# Shaping an antibody Fv interface against ThiS

The target is the thiamine biosynthesis protein ThiS from Sterolibacterium.

Target sequence: MIEFILNGEIQRREAAVSVAALLEEMALAGKRLAVEMDGRIVPKSQHDRTLVDAGSQLEIVVAVGGG

Starting antibody Fv, numbered sequentially along each chain: VH: EVQLVESGGGLVKPGGSLKLSCAASGFTFSDYYMSWVRQTPEKRLEWVAMIYPDGSKKYYPDSVKGRFTISRDNAKNTLYLQMSSLRSEDTAMYYCARQMKISAFGYWGQGTLVTVSS VL: DIQMTQSPASQSASLGESVTITCLASQTDYLVVAWYQQKPGKSPQLLIYADDYLADGVPSRFSGSGSGTKFSFKISSLQAEDFVSYYCQQNNDDSWTFGGGTKLEIK

In silico complex, binder last:
């Protein structure tokens, strides 16, 4: 069981998950979005090989247009 | 209200050293990634250092790597930039910046001027 | 490093017009861009983050968009205080780079 923070909320999973897998769980795969992990942007090309593990802090922002 | 106040700028000769400080208030300093960003006389903005909230990791562009050291004292709510081997191209206004989500710089101090000249 | 080519370097416009400022990135890896305003003698202020999100307190006449390597920043219905300088900024992993800036001048 691991805990991490996503958009300020505690998340729990059985084990580390990739950023790509997390986005699939959230029904966000393929959407225009930004992922920041631990203060740095995770480029799209690294989503499938970047692990979210215990203590990770993530911000995900989906681009919706027109602020 | 968030405030960032830089100090320690001045005139220094090439090859010299200078230590900048940034006093932070109005927020929990130890929760935030902090950066130094400089603005050259030509008005170009250049990022020069970032430090993790707990101080555990630090990042620099190649232009200053090995010459500049960012640090923080969370008990004093203060960010530092130690500059050494200064060059004329390091002349700039140096800003302390607080990183916000998605790695933008949401709050900036007023800046402190560093002039590197013979 | 990712280069940001910001255009135009300067732009003249009249009150009430709309202007668009563009930044082109040298790479295509789904970058996000922030936009800053800088008034003379002041530090930069964040207007837009993550391409199209307004920072707190920023008027809705400011907007942003981005796709691939092209990022646009628009000011609708220009007001007198808008005739200042603007910068784009990208980040990708541990790389923060700024565009060269755009000075907006009143006609």
């Amino acid at each position: 069981m691991i805990e991490f923070i996503l958009n300020g909320e505690i998340q729990r999973r059985e084990a580390a998950v990739s950023v790509a897998a997390l986005l699939e769980e959230m029904a966000l795969a393929g959407k225009r979005l930004a992922v920041e992990m631990d203060g740095r942007i995770v480029p799209k090309s690294q989503h499938d090989r970047t692990l979210v593990d215990a203590g990770s802090q993530l911000e995900i922002v989906v681009a919706v247009g027109g602020g | 209200e968030v405030q960032l106040v830089e100090s320690g700028g001045g005139l220094v000769k090439p090859g010299g050293s200078l230590k900048l400080s940034c006093a932070a208030s109005g927020f929990t300093f130890s929760d935030y990634y902090m950066s130094w960003v400089r603005q050259t006389p030509e008005k170009r903005l250049e990022w020069v250092a970032m430090i993790y909230p707990d101080g555990s990791k630090k990042y620099y562009p190649d232009s200053v790597k090995g010459r500049f050291t960012i640090s923080r004292d969370n008990a004093k709510n203060t960010l530092y930039l130690q500059m050494s081997s200064l060059r004329s191209e390091d002349t700039a206004m140096y800003y302390c910046a607080r990183q916000m989500k998605i790695s933008a710089f949401g709050y900036w101090g007023q800046g402190t001027l560093v002039t590197v000249s013979s | 490093d990712i280069q940001m080519t910001q255009s135009p370097a300067s732009q003249s416009a009249s009150l009430g017009e709309s202007v668009t400022i563009t930044c082109l990135a040298s790479q295509t890896d789904y970058l996000v861009v922030a936009w800053y305003q800088q008034k003379p003698g002041k530090s930069p202020q964040l207007l837009i983050y993550a391409d199209d999100y307004l920072a707190d307190g920023v008027p809705s006449r400011f907007s942003g968009s981005g796709s691939g390597t092209k990022f646009s920043f628009k000011i609708s219905s220009l007001q007198a205080e808008d005739f200042v300088s603007y910068y784009c900024q990208q980040n990708n992993d541990d790389s923060w780079t700024f565009g060269g800036g755009t000075k907006l001048e009143i006609k």

All structures and effects on binding described here are computed predictions, not measurements.

## Light CDR-L3 and CDR-L1

The first step pairs light p.Asn91Arg with light p.Asp94Thr, and predicted binding is essentially unchanged. Light Arg91 keeps the asparagine's contact with target Ile41, adding a salt bridge to target Glu36 and a hydrogen bond to the target Gly39 backbone. Light Thr94 rests against target Arg40, which the aspartate only grazes. However, heavy Tyr33 and Tyr59 lose their hydrogen bonds to the target, so gains and losses may cancel. The starting design remains the baseline.

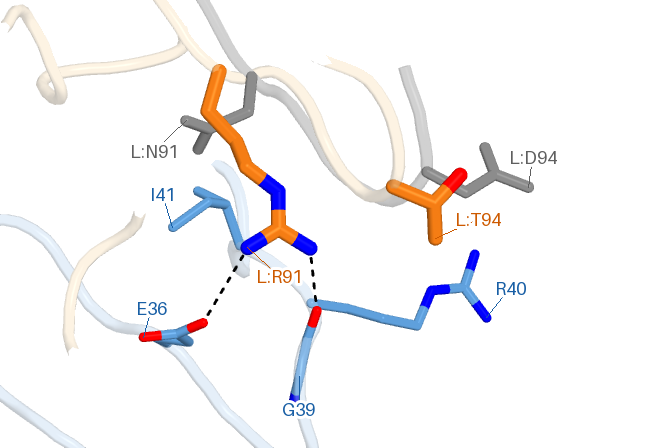
Light p.Asn91Arg and p.Asp94Thr near target Glu36, Gly39, Arg40 and Ile41, with old side chains gray, new ones orange and target residues blue. In every panel, a dashed line is a polar contact in that particular model; the text counts only contacts that most of the models share.

Light p.Tyr30His, tried alone, leaves predicted affinity about level. Histidine lies against target Lys44 as tyrosine does, which suggests that the smaller ring is an adequate substitute. Heavy Tyr52 also picks up contact with target Asp38, without evident benefit, and the swap is not kept.

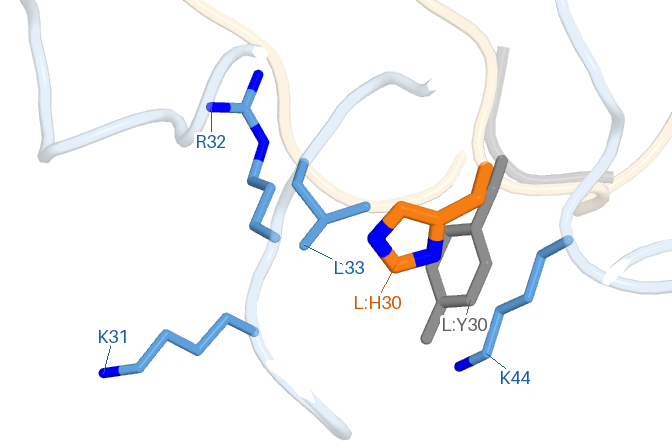
Light p.Tyr30His with target Lys31, Arg32, Leu33 and Lys44.

## The heavy loops around target Glu36 to Arg40

Combining heavy p.Tyr59His with heavy p.Ser103Asn makes predicted binding weaker. In the baseline, heavy Tyr59 lies against target Arg40 and hydrogen-bonds to it, while heavy Ser103 bonds to target Glu36 and the target Gly39 backbone. Asparagine may be too large for the serine's polar niche. The variant cannot be placed reliably, however, and neither swap can be blamed alone. Both are dropped.

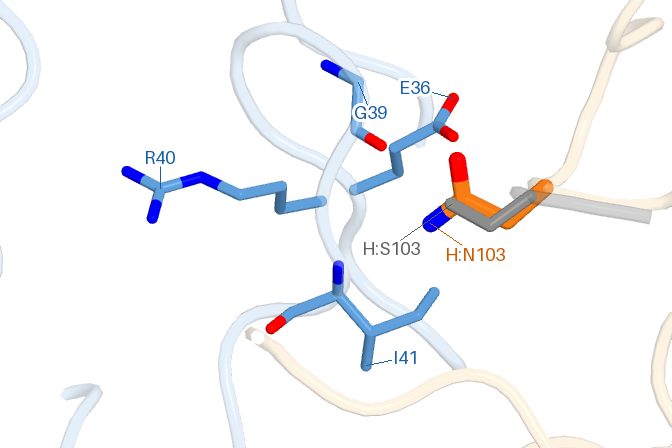
Heavy p.Ser103Asn, overlaid on the baseline pose, with target Glu36, Gly39, Arg40 and Ile41.

With heavy p.Ile102Pro and light p.Asp52Asn, predicted affinity falls. Heavy Ile102 normally sits against target Ala34, Glu59 and Val61, with its backbone hydrogen-bonded to target Glu36, and light Asp52 forms a salt bridge with target Arg32. Proline has no backbone amide hydrogen to donate and asparagine has no charge, so either swap could be costly. The variant's pose is too uncertain to decide, and the baseline stands.

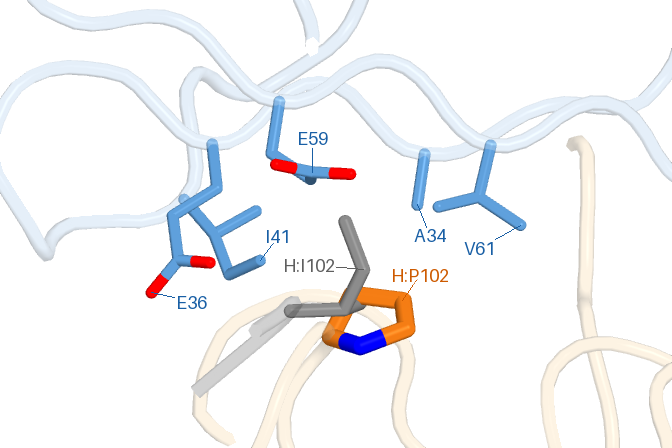
Heavy p.Ile102Pro among target Ala34, Glu36, Ile41, Glu59 and Val61.

The next step, heavy p.Tyr33Trp with heavy p.Ile102Leu, leaves the modelled interaction much as it is. Tryptophan preserves the tyrosine's contacts with target Asp38 and Gly39 and extends to target Gln57. Leucine retains the isoleucine's packing and backbone bond while also reaching target Ile41. Both positions appear to accept a side chain of similar character, but the added contacts bring no clear advantage and the pair is not adopted.

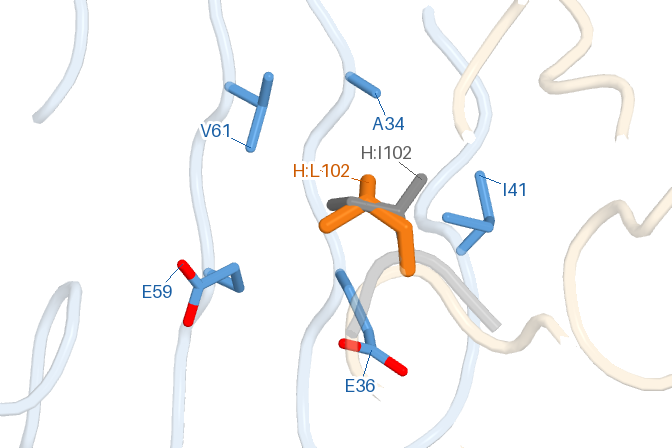
Heavy p.Ile102Leu among target Ala34, Glu36, Ile41, Glu59 and Val61.

Heavy p.Tyr33Asp together with light p.Asp52Gly gives a predicted loss. The first swap replaces a ring beside target Asp38 with a negative charge that may repel it. The second removes the side chain that pairs with target Arg32, at a position also bonded to the target Gly65 backbone. With no dependable structure for the variant, these explanations rest on the old contacts alone. Neither swap is kept.

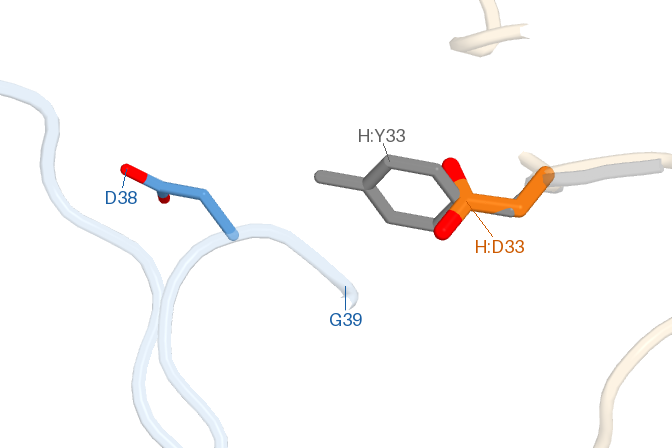
Heavy p.Tyr33Asp, overlaid on the baseline pose, beside target Asp38 and Gly39.

Heavy p.Tyr33Phe makes no appreciable difference to predicted binding. Without the hydroxyl, the hydrogen bond to the target Asp38 backbone disappears, but the ring still covers target Asp38 and Gly39. This single swap suggests that the aromatic surface matters more here than the bond; a glycine, having no side chain, lets a flat ring approach the backbone closely. The baseline keeps its tyrosine.

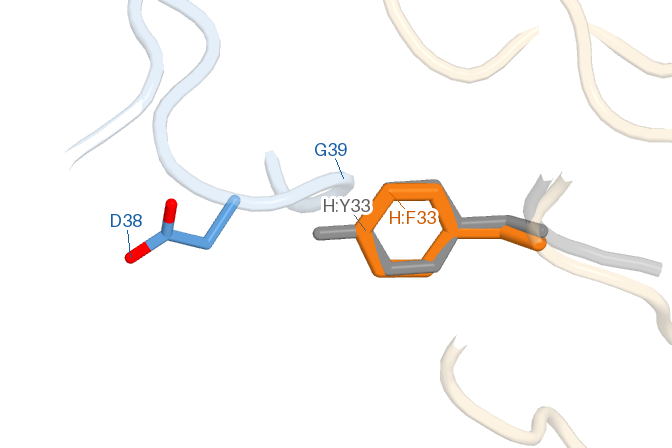
Heavy p.Tyr33Phe beside target Asp38 and Gly39.

## Light CDR-L1 and the surroundings of target Arg40

Light p.Tyr30His returns alongside light p.Leu31Ser, and predicted binding is much stronger. Light Leu31 has no steady contact with the target, whereas Ser31 meets target Ala34; light His30 now only brushes target Lys44. Elsewhere, light Asn91 gains a hydrogen bond to the target Ile41 backbone, although light Val32 loses contact with that residue and heavy Tyr59 loses its bond to target Arg40.

Because the histidine alone is neutral, the gain points to light Ser31, by itself or in concert with His30. A smaller residue may let the loop settle more comfortably against the target. Both swaps enter the baseline.

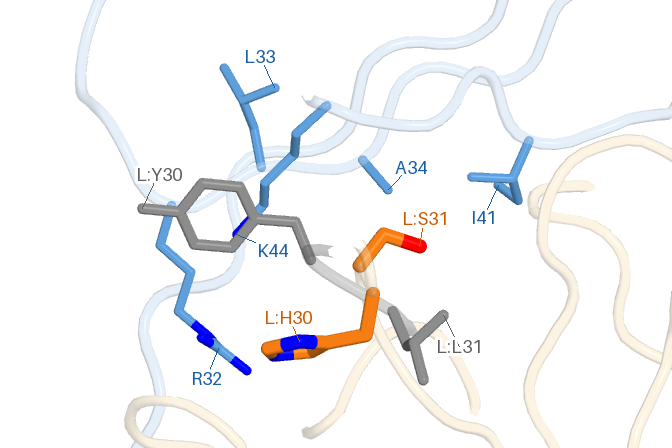
Light p.Tyr30His and p.Leu31Ser with target Arg32, Leu33, Ala34, Ile41 and Lys44.

On this background, heavy p.Tyr59Phe and light p.His30Ser raise predicted affinity. Heavy Tyr59 by now only leans against target Arg40, and phenylalanine does the same without a hydroxyl. Light Ser30 gives up the histidine's marginal touch on target Lys44, and heavy Lys57 comes near the like-charged target Arg40. These contacts do not explain the improvement, nor can it be assigned to one swap. The pair is carried forward.

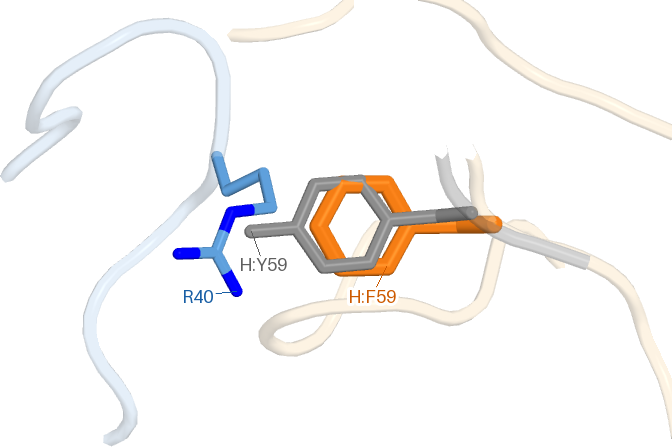
Heavy p.Tyr59Phe beside target Arg40.

Light p.Asp93Ile produces a large predicted loss. The aspartate forms a salt bridge with target Arg40, shares a backbone-to-backbone hydrogen bond with target Ile41 and touches target Pro43. Isoleucine exchanges all of this for a bond from its own backbone to target Arg40. Neighbouring light Asp94 takes up a salt bridge to that arginine without rescuing the design, suggesting that charge pairing cannot replace the lost fit. The swap is discarded.

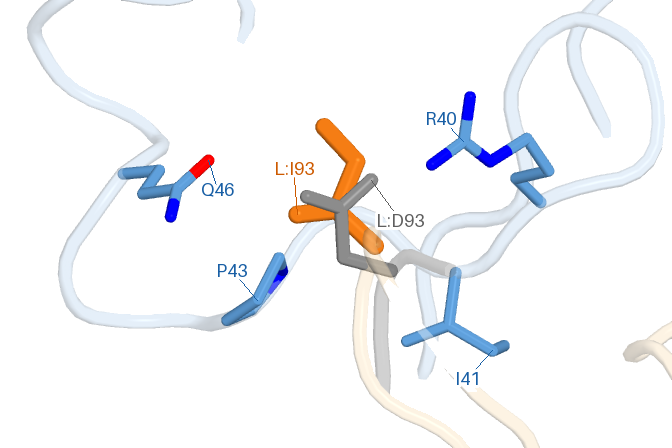
Light p.Asp93Ile with target Arg40, Ile41, Pro43 and Gln46.

When heavy p.Tyr33Arg is paired with light p.Asp29Ala, the modelled interaction gets much weaker. Arginine removes the ring that covers target Asp38 and Gly39. Alanine lacks the carboxylate of light Asp29, which lies against target Pro43 and Ser45 and hydrogen-bonds to Ser45 and the Lys44 backbone. Either loss could matter, and the variant has no trustworthy pose to examine. The baseline is retained.

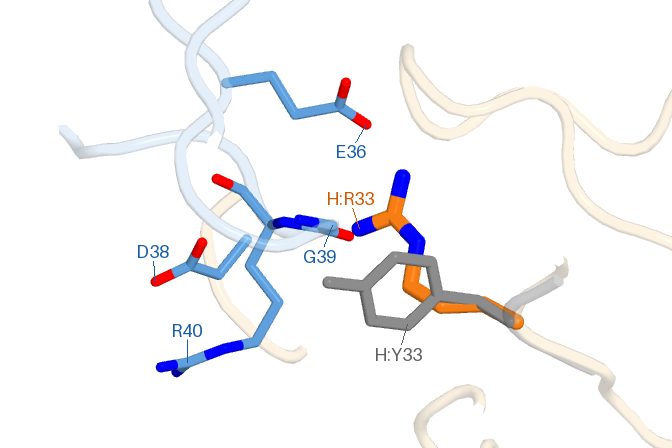
Heavy p.Tyr33Arg, overlaid on the baseline pose, with target Glu36, Asp38, Gly39 and Arg40.

## The target's strands and flanking loops

Predicted affinity holds steady with heavy p.Lys101Arg and light p.Asp52Asn. Heavy Arg101 makes a salt bridge with target Glu59, where lysine simply rests against it. In the current baseline, light Asp52 no longer pairs with target Arg32; it touches target Val64 and bonds to its backbone, and asparagine does both too. A negative charge therefore seems dispensable at light position 52, although neither swap is adopted.

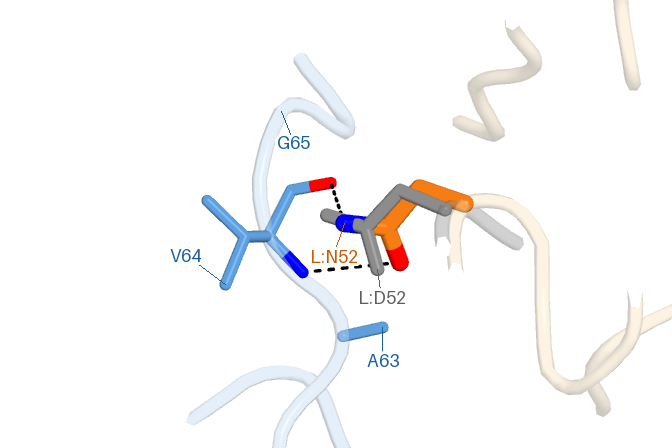
Light p.Asp52Asn beside target Ala63, Val64 and Gly65.

After the single swap heavy p.Ile102Arg, predicted affinity falls sharply. Isoleucine occupies a patch of the target's strands formed by Ala34, Glu59 and Val61. Target Glu36 and Glu59 might look like inviting partners for arginine, but the variant finds no well-defined placement. Given the earlier tolerance of leucine, the likeliest reading is that this site needs compact hydrophobic packing, which a long, charged side chain cannot supply. Isoleucine stays.

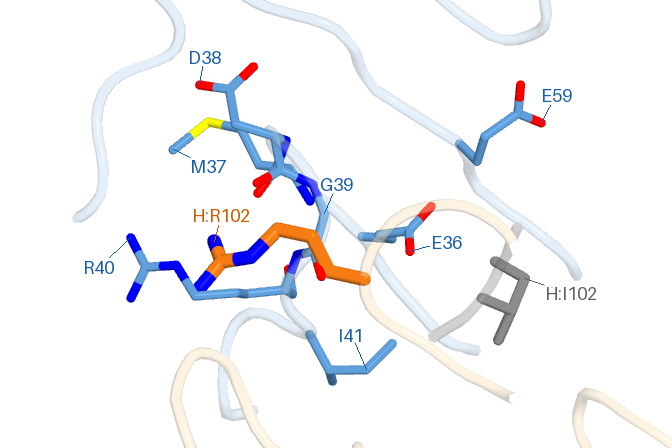
Heavy p.Ile102Arg, overlaid on the baseline pose, with target Glu36 through Ile41 and Glu59.

A step combining heavy p.Tyr52Arg and light p.Asp29Ile makes predicted binding far weaker. Heavy Tyr52 hydrogen-bonds to target Arg40 and the target Asp38 backbone, so an arginine there could bring positive charges together. Light Ile29 has no polar side chain to offer target Lys44 and Ser45. Both explanations are tentative, since the new pose is unresolved and the swaps are not tested separately. The baseline does not change.

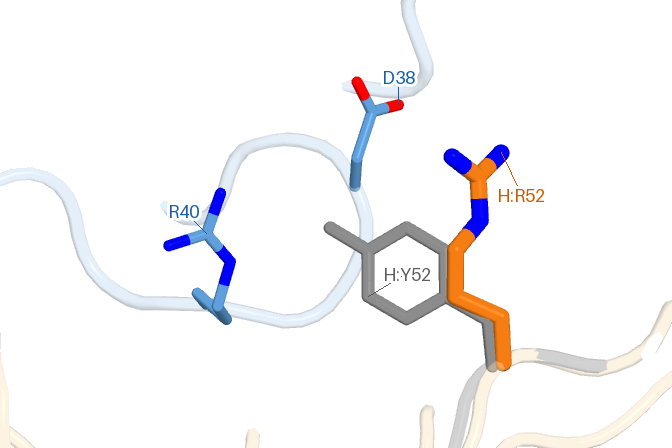
Heavy p.Tyr52Arg, overlaid on the baseline pose, beside target Asp38 and Arg40.

With light p.Asp52Ile, the modelled interaction gets stronger. Isoleucine gives up the aspartate's hydrogen bond to the target Val64 backbone but lies against both Ala63 and Val64 of the target. These nonpolar neighbours plausibly suit a hydrophobic side chain, which also avoids the cost of stripping water from a polar group. That reading fits the lack of a gain in the variants carrying asparagine or glycine here. The swap joins the baseline.

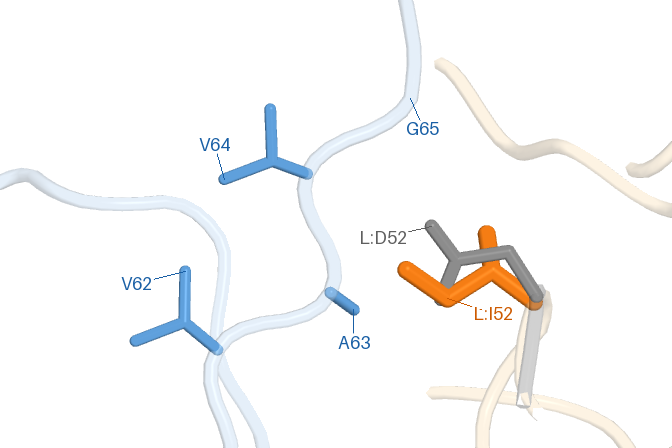
Light p.Asp52Ile with target Val62, Ala63, Val64 and Gly65.

## The target loop from Asp38 to Pro43

Heavy p.Tyr33Gln lowers predicted affinity. Glutamine still touches target Gly39 and bonds to its backbone, but the contacts with target Asp38 vanish, as does the bond from heavy Gln99 to target Gly39. A new contact between light Trp96 and target Arg40 does not make up the difference. A flexible polar chain appears to be a poor substitute for a broad ring here, and tyrosine is retained.

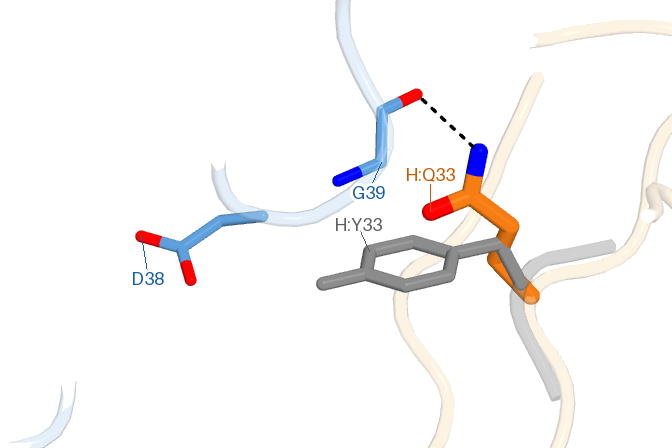
Heavy p.Tyr33Gln beside target Asp38 and Gly39.

Light p.Asp93Asn leaves predicted binding about the same. The salt bridge to target Arg40 is lost, but asparagine preserves the backbone bond with target Ile41 and the contact with target Pro43, and adds a hydrogen bond to target Gln46. Set beside the isoleucine result, this suggests that a small polar residue that maintains the backbone pairing matters more than the charge. The baseline keeps its aspartate.

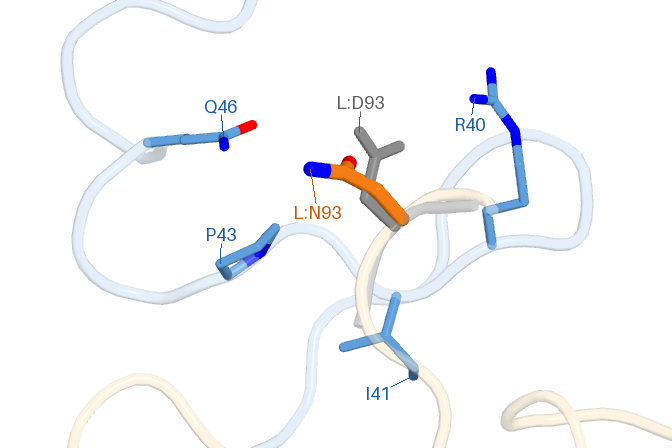
Light p.Asp93Asn with target Arg40, Ile41, Pro43 and Gln46.

## The interface as a whole

The best design overall carries heavy p.Tyr59Phe and light p.Tyr30Ser, p.Leu31Ser and p.Asp52Ile. Its predicted binding is much stronger than that of the starting design, and its interface is modelled with confidence.

Final sequence: VH: EVQLVESGGGLVKPGGSLKLSCAASGFTFSDYYMSWVRQTPEKRLEWVAMIYPDGSKKFYPDSVKGRFTISRDNAKNTLYLQMSSLRSEDTAMYYCARQMKISAFGYWGQGTLVTVSS VL: DIQMTQSPASQSASLGESVTITCLASQTDSSVVAWYQQKPGKSPQLLIYADIYLADGVPSRFSGSGSGTKFSFKISSLQAEDFVSYYCQQNNDDSWTFGGGTKLEIK

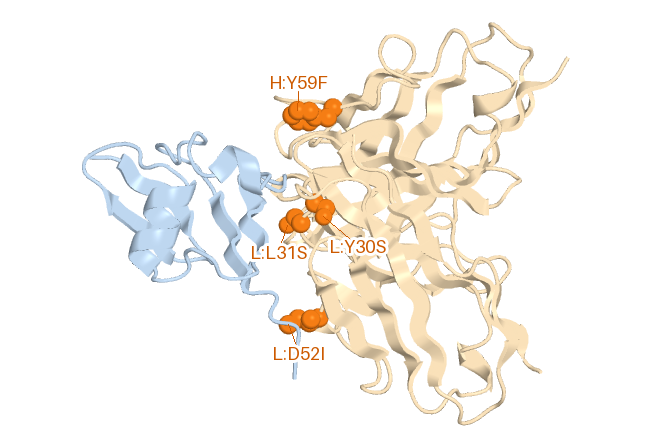
The whole final complex, with the target pale blue, the binder pale orange and side chains that differ from the start as orange spheres.

The predictions favor a binder that follows the exposed backbone of the target from Asp38 to Ser45 while covering the nonpolar surface nearby. On the heavy chain, this means an aromatic ring at position 33 over target Asp38 and Gly39, and isoleucine or leucine at 102 against the strands. Phenylalanine suffices at heavy 59 beside target Arg40. On the light chain, they favor a small residue such as serine at 31, isoleucine at 52 against target Ala63 and Val64, and aspartate or asparagine at 93 to pair with the target Ile41 backbone. Light position 30 needs no ring.

Heavy Tyr52, heavy Ser103 and light Asp29 supply hydrogen bonds that seem worth preserving, although each is replaced only alongside another swap. The clearest choices to avoid are arginine at heavy 102, isoleucine at light 93 and loss of the ring at heavy 33. Variants that add salt bridges show no predicted gain, so the modelled interface appears to reward side chains of suitable size and polarity more than additional charge pairs.